Fitting a nanobody to a DNA ligase LigA-related protein

How does a binder hold on to a surface crowded with long, charged and polar side chains? That is the problem posed by this DNA ligase LigA-related protein from Bacillota, whose sequence here may be a single domain. The mostly helical site mixes lysine, arginine and glutamine with hydrophobic and aromatic residues. Its polar groups are costly to bury without partners, while its carbon-rich surfaces offer places to pack.

The target sequence is: MNEEKIIEKLNRRQRQILVHSFLYYKLNESIIPDPTYDQWCMELVDLQEQYPELAKKTAYYNICQHFDRSGSGFFIKNYPPEIISTAFHLLYQHYKKRDLDLRFEDFIVRYGYYI

The starting nanobody sequence is: EVQLVESGGGLVRAGGSLRLSCAASLRSFFLSIQAVGWFRQDPGKEREFVAAISLLEGDTSYPDSVKGRFTISKDNARNAVYLQMNNLKPEDTAVYYCAVIFWGELNSDDYDYWGQGTQVTVSS

In silico complex, binder last:
Amino acid sequence: MNEEKIIEKLNRRQRQILVHSFLYYKLNESIIPDPTYDQWCMELVDLQEQYPELAKKTAYYNICQHFDRSGSGFFIKNYPPEIISTAFHLLYQHYKKRDLDLRFEDFIVRYGYYI
Amino acid sequence: EVQLVESGGGLVRAGGSLRLSCAASLRSFFLSIQAVGWFRQDPGKEREFVAAISLLEGDTSYPDSVKGRFTISKDNARNAVYLQMNNLKPEDTAVYYCAVIFWGELNSDDYDYWGQGTQVTVSS
């Protein structure tokens, strides 16, 4: 696996875990199964241990270096704005598929967030 | 408001080629997608599966009707997935939709988000 592909996989797992940690710990929402979240956390930890110099080059390493194999994002106090925005868009699509009839802007107000 | 934008449709002669694009505006949104599928639909007909790609592993799937002519690919640097359509036939005329799964099995008929569609017209 070349360095570009390793960095791509790191970037993907970091954002997935941050997005779903935000949903779970800040919004009390879960749109993926707990075993899936746990697996993604283990994969991220394994990749960061195996490729520490590449992991250090990733945008969210400062946060993600603190994940361990327990699979818990409880320690995260502040989330990057891009992660928050993505989390709300994923959650919105989840509820729209289940017959939500609200604009996105009105939906996020329910959680105390504003555009 | 739209986080996923389809483009690349149009009018082309039989035997020609088109490349469709399905692009995300936010990198973290794109990186949260597990798989992208392309589907097509004529008015009054059921939606037909065309291609799918797993964004992490790059595994692809095609029905026999397009295998060898269509290629789905990803470009993670551009937050995009492409459908290259070669040797187009009049029966390929349809509205083409990209659709995404945020988690789950690639074989699902039940995609989580659907684009608005782009028209492809293949003339004789």

Numbering runs sequentially along each chain, without an antibody scheme. All structures and outcomes here are computed, so experiments might show something different. Each trial mutates the running best and is compared with it.

Trial 1 makes L56Y in CDR2, where the leucine packs against target K9 and R12. Bearing this substitution, the binder is predicted to bind more strongly. The tyrosine keeps those partners and adds target R13, probably because a broad ring suits the long stems of basic side chains. Contacts also shift elsewhere, with the backbone of binder F30 gaining a hydrogen bond to target R12. L56Y is carried forward.

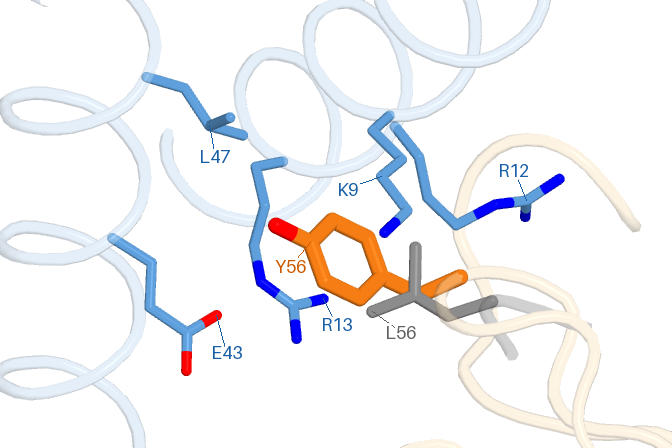
L56Y beside target K9, R12 and R13, with the old side chain gray, the new one orange and target residues blue. Dashes in these pictures mark polar contacts in a single prediction; the discussion ignores those that don't recur across predictions.

Trial 2 combines F102Y and W103I in CDR3. The phenylalanine rests on target I31 and L90, and the tryptophan on target I32, P33 and W40. Applied together, these mutations yield a far looser binder in the prediction. The complex cannot be placed reliably. Adding a hydroxyl among hydrophobic residues or removing a large ring could each be responsible, and neither mutation is kept.

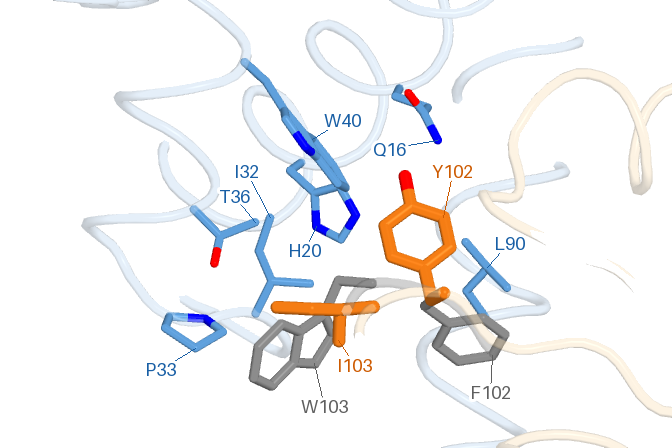
F102Y and W103I near target I32, P33, W40 and L90.

Trial 3 makes S28T in CDR1, where the serine only grazes target T86. For this variant, the modelled interface binds about as well as before. The threonine packs on target R15 and T86, but that contact seems to be worth little. The running best stands.

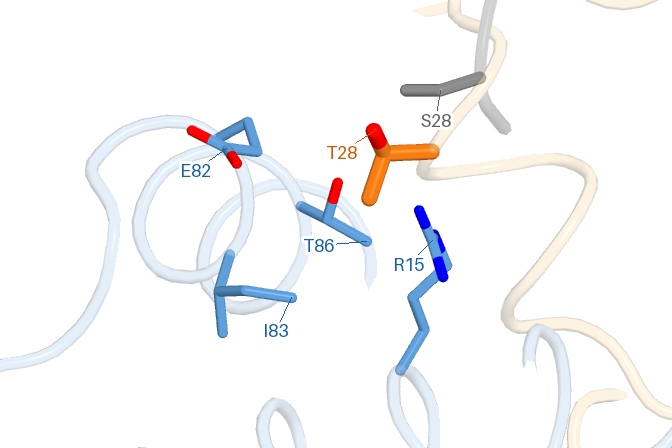
S28T near target R15, E82 and T86.

Trial 4 makes D59E, at a CDR2 residue with no lasting target contact. The predicted effect on binding is neutral. Glutamate finds no steady partner either, so lengthening the acid presumably changes little. It is not adopted.

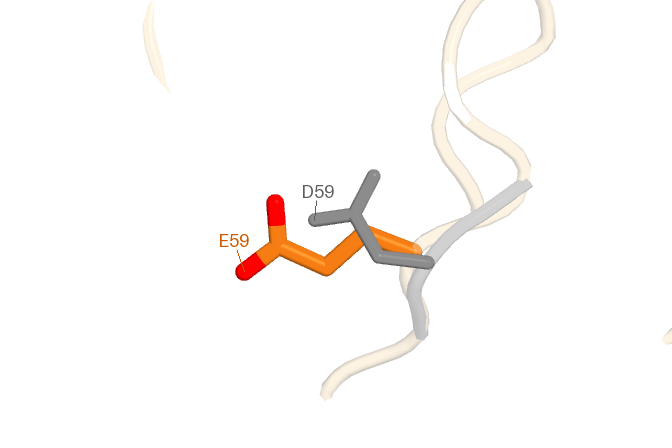
D59E, with no target residue close enough to draw.

Trial 5 pairs S28T with Y113F in CDR3. The serine brushes target T86, and the tyrosine packs on target Q93. In the model, the change seems to help. The new residues make the same contacts as the old ones. Since S28T alone is neutral, Y113F is the likelier source of the gain, perhaps by removing a hydroxyl that lacks a good partner, though the contacts do not show why. Both mutations join the running best.

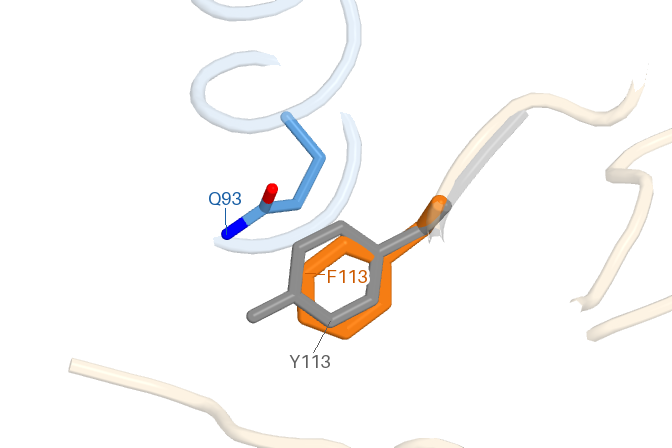
Y113F beside target Q93.

Trial 6 makes L55I in CDR2. The leucine packs on target R12 and hydrogen bonds to it through its backbone. With L55I, the binder is predicted to grip the target far worse. Isoleucine hardly reaches R12, and the backbones of binder F30, L31 and I33 lose their hydrogen bonds to that arginine, despite some gains elsewhere. Leucine's particular shape may hold R12 where CDR1 can bind it. L55 stays.

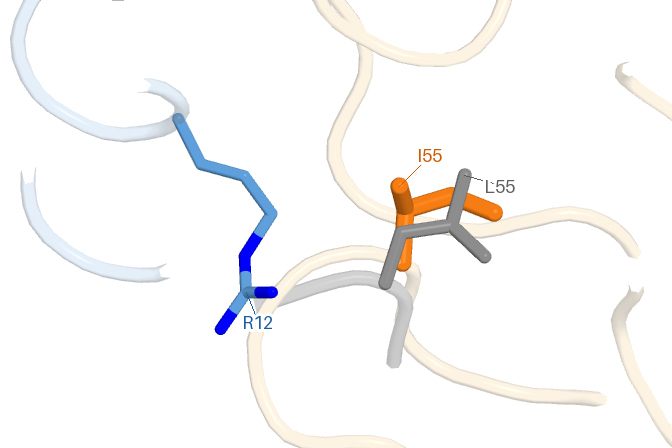
L55I beside target R12.

Trial 7 makes Y111S in CDR3, where the tyrosine's backbone hydrogen bonds to target K97. Bearing the serine, the binder is expected to bind less strongly. That bond survives, but binder E1 loses target Y92 and K96, and binder L26 loses target H89, while other CDR1 contacts form. The ring may support the binder's shape or seating indirectly. The mutation is dropped.

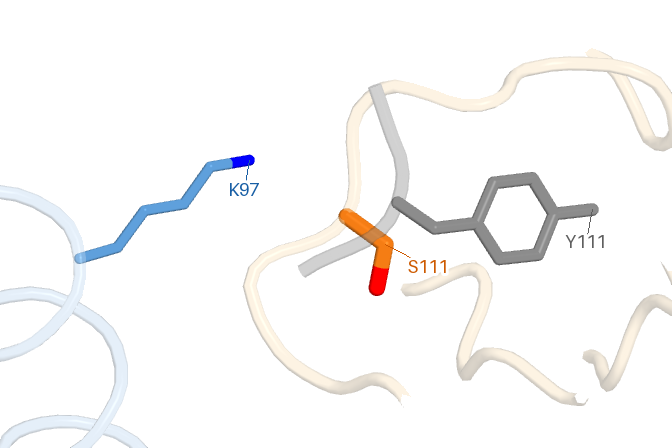
Y111S near target K97.

Trial 8 makes L55E, again replacing the leucine that lies against target R12. This yields a much looser binder in the calculation, with no dependable binding arrangement. An acid beside an arginine looks attractive, but charge apparently cannot substitute for leucine's fit. The running best is unchanged.

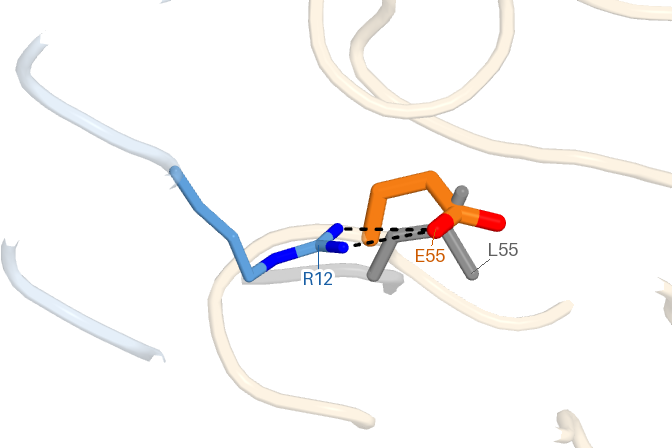
L55E beside target R12.

Trial 9 makes Q34Y in CDR1, where the glutamine makes only glancing contact with target R13, Q16 and W40. For this variant, the predicted interface binds better. The tyrosine packs on target W40, and aromatic contact in place of a loose polar one is a plausible reason. Binder E57 also moves its salt bridge from target K9 to R13, and binder W103 gains target T36, although binder Y111 loses its bond to target K97. Q34Y is carried forward.

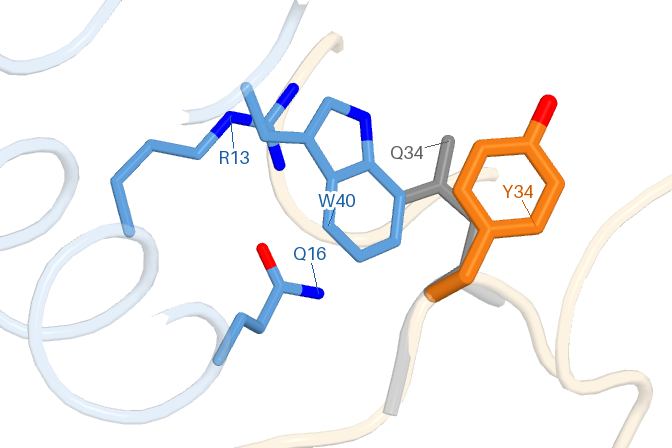
Q34Y near target R13, Q16 and W40.

Trial 10 makes F113L, replacing the ring that rests on target Q93. The computed effect on binding is neutral. Leucine packs on the same residue, suggesting that this position needs a nonpolar side chain more than an aromatic one. F113 is retained.

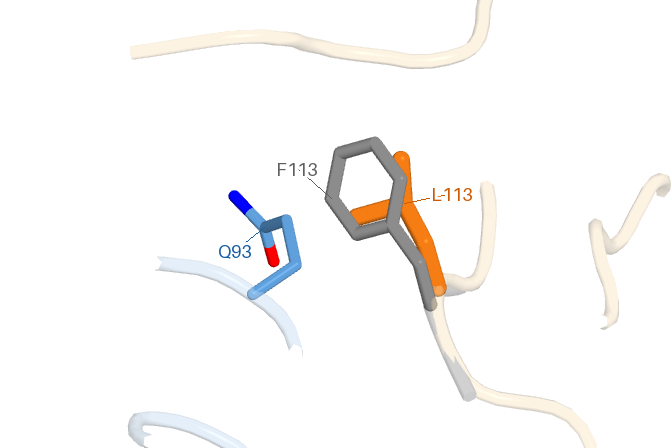
F113L beside target Q93.

Trial 11 makes L55E in the binder that now carries Y34, where the leucine still packs on target R12. The change seems to hurt badly in the prediction. The glutamate's backbone hydrogen bonds to R12, and binder Y56 gains contacts with target W40 and E43, but binder F30, L31 and I33 lose their backbone bonds to R12. The same loss accompanies L55I, strengthening the inference that leucine supports this network. L55 stays.

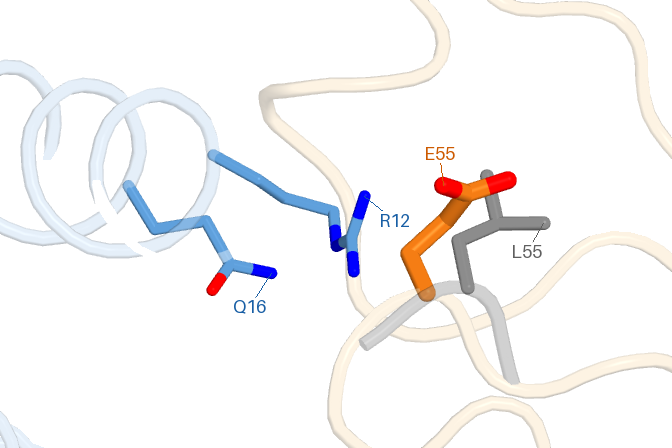
L55E near target R12 and Q16.

Trial 12 combines F29Y and Y34N in CDR1. The phenylalanine packs on target H89 and L90, and the tyrosine on target W40. With both mutations, the modelled binder grips the target worse. Binder Y29 trades H89 for packing and a hydrogen bond with target Q93, while binder N34 scarcely reaches W40. Binder L31 also loses its bond to target R12. Weaker aromatic packing may explain the result, but the mutations' effects cannot be separated. Neither is kept.

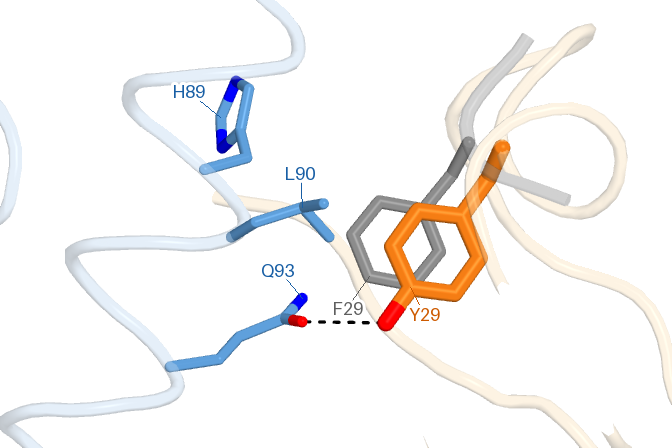
F29Y near target H89, L90 and Q93.

Trial 13 makes W103Y. The tryptophan covers target I32, P33, T36 and W40 and hydrogen bonds to T36. Bearing tyrosine, the binder is predicted to bind with essentially unchanged strength. The new ring covers the same residues without the hydrogen bond, so packing probably matters more here. W103 remains.

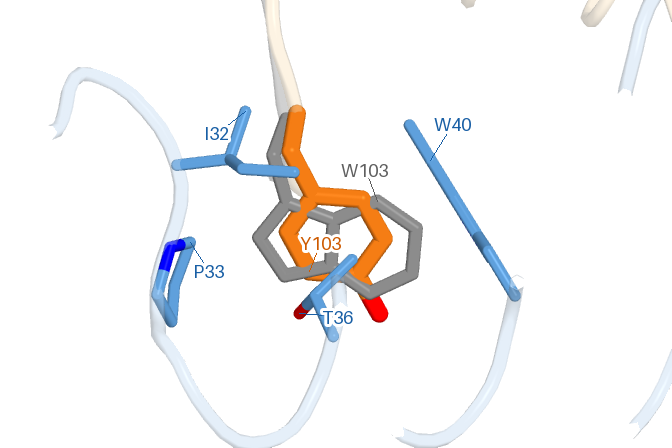
W103Y beside target I32, P33, T36 and W40.

Trial 14 makes F30Y, at a CDR1 residue whose backbone hydrogen bonds to target R12. This yields a looser binder in the model. The bond persists, and binder T28 gains contact with target E82, so the contacts do not explain the decline. The mutation is discarded.

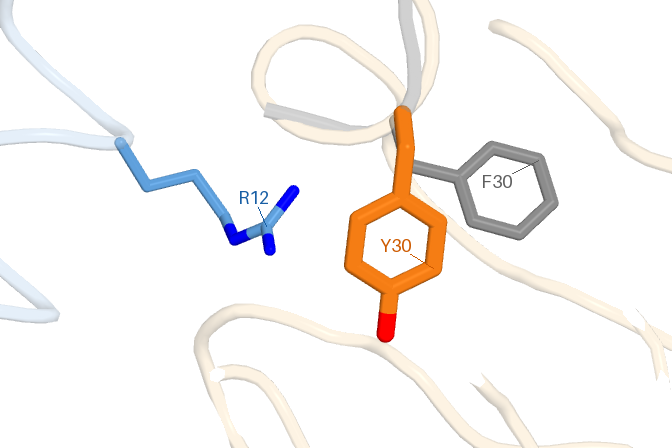
F30Y near target R12.

Trial 15 combines S32Y and I33Y in CDR1, where the backbones hydrogen bond to target Q16 and R12, respectively. For this variant, the predicted interface binds far worse, and no trustworthy complex emerges. The added bulk may keep the loop's backbone from approaching the target, though either tyrosine could be responsible. Neither is adopted.

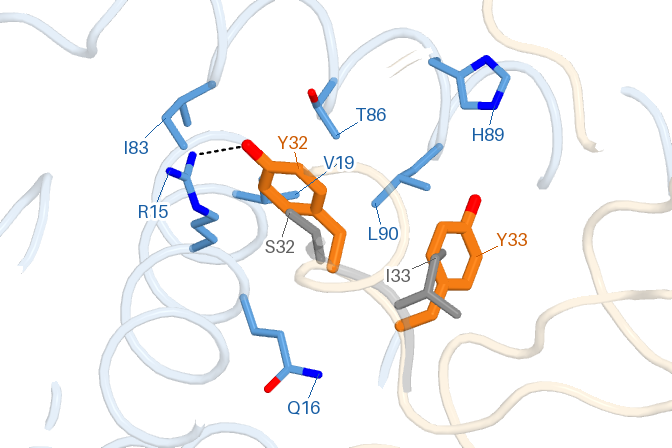
S32Y and I33Y near target R15, Q16, V19 and L90.

Trial 16 makes Y56F, where the tyrosine now packs on target K9 and R13. The expected effect on binding is neutral. Phenylalanine keeps both partners and also touches target L47, which suggests that the hydroxyl is dispensable. Y56 stays in the running best.

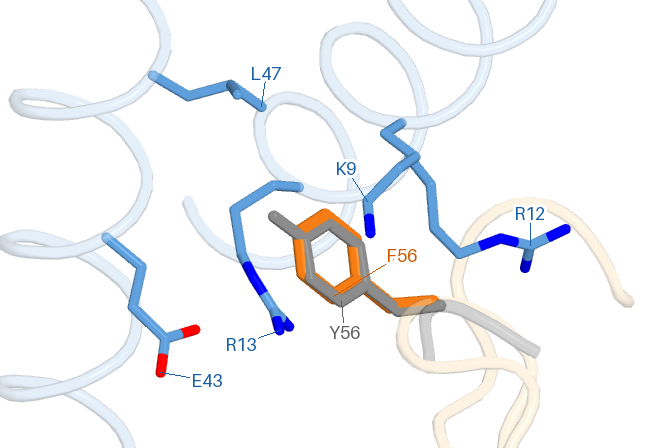
Y56F near target K9, R13 and L47.

Trial 17 makes Y56L, returning the residue that lies against target K9 and R13 to its starting identity. The change seems to hurt predicted binding. Leucine packs on target K9 and R12 but misses R13, and a new salt bridge from binder E57 to target K9 does not compensate. Together with trials 1 and 16, this points to the ring as the useful feature. The reversal is not kept.

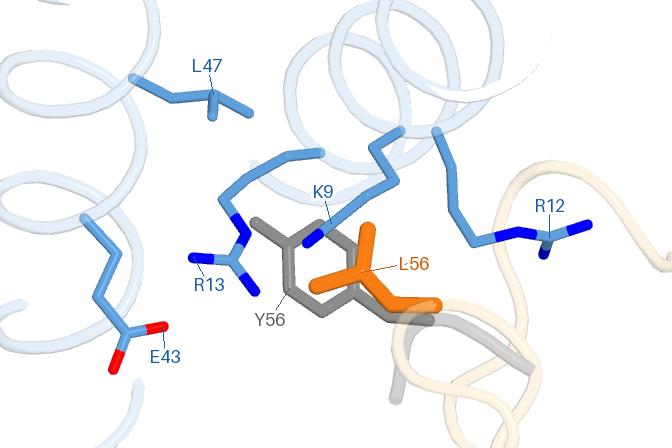
Y56L near target K9, R12 and R13.

Trial 18 combines L55Q with D110Y in CDR3. The leucine packs on target R12, while the aspartate makes a salt bridge and a backbone hydrogen bond with target K97. With this pair, the binder is predicted to grip far worse, and its placement becomes uncertain. The other substitutions at position 55 make L55Q a suspect, but losing the salt bridge could also contribute. Both are dropped.

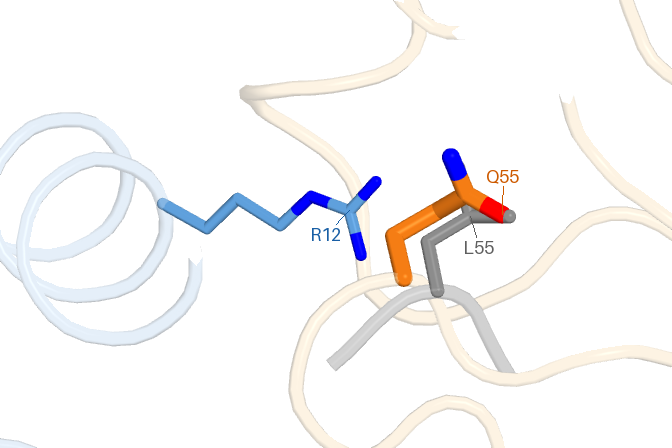
L55Q beside target R12.

Trial 19 combines Y34Q and Y56L, removing the rings that rest on target W40 and on target K9 and R13, respectively. Bearing both substitutions, the binder is predicted to bind far less strongly. The glutamine only skims W40, the leucine misses R13, and binder E57 loses its salt bridge to R13. The decline exceeds that of Y56L alone, suggesting that each ring contributes. The running best stands.

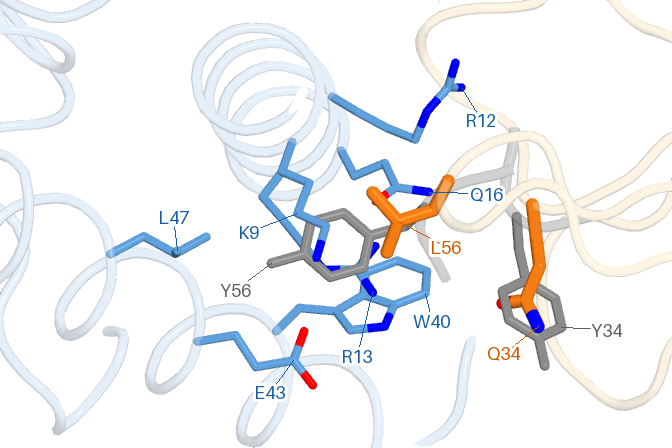
Y34Q and Y56L near target K9, R12, R13 and W40.

The best design overall carries S28T, Q34Y, L56Y and Y113F. It is predicted to bind far better than the starting nanobody, and its interface is modelled with confidence.

Its sequence is: EVQLVESGGGLVRAGGSLRLSCAASLRTFFLSIYAVGWFRQDPGKEREFVAAISLYEGDTSYPDSVKGRFTISKDNARNAVYLQMNNLKPEDTAVYYCAVIFWGELNSDDYDFWGQGTQVTVSS

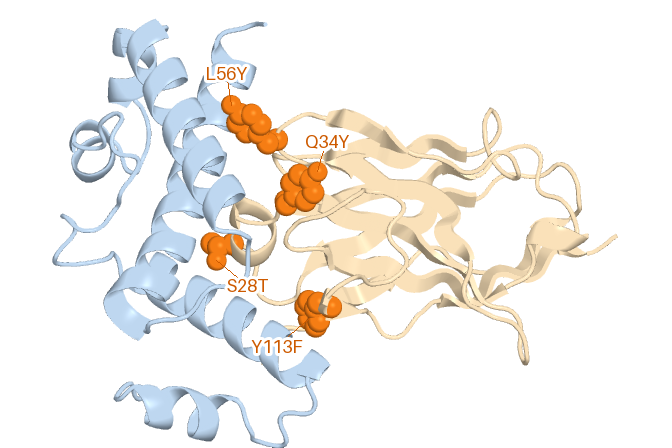
The final complex, with the target pale blue, the binder pale orange and side chains that differ from the start shown as orange spheres.

The predictions favor a binder organized around target R12, with the backbones of binder F30, L31 and I33 hydrogen bonding to it and binder L55 packed alongside. They also favor aromatic rings at binder position 34, against target W40, and at position 56, against target K9 and R13, where tyrosine and phenylalanine serve about equally. Tryptophan or tyrosine suits binder position 103, over target I32, P33, T36 and W40, and phenylalanine or leucine suits position 113, against target Q93. Binder F29 and F102 cover the region around target L90, and binder D110 and D112 pair with target K97, although no trial isolates their contributions.

The predictions argue against replacing binder L55, even with its isomer or a complementary charge, and against enlarging binder S32 and I33 together. They also favor keeping binder F30 and Y111, whose side chains seem to matter in ways that their direct target contacts do not reveal.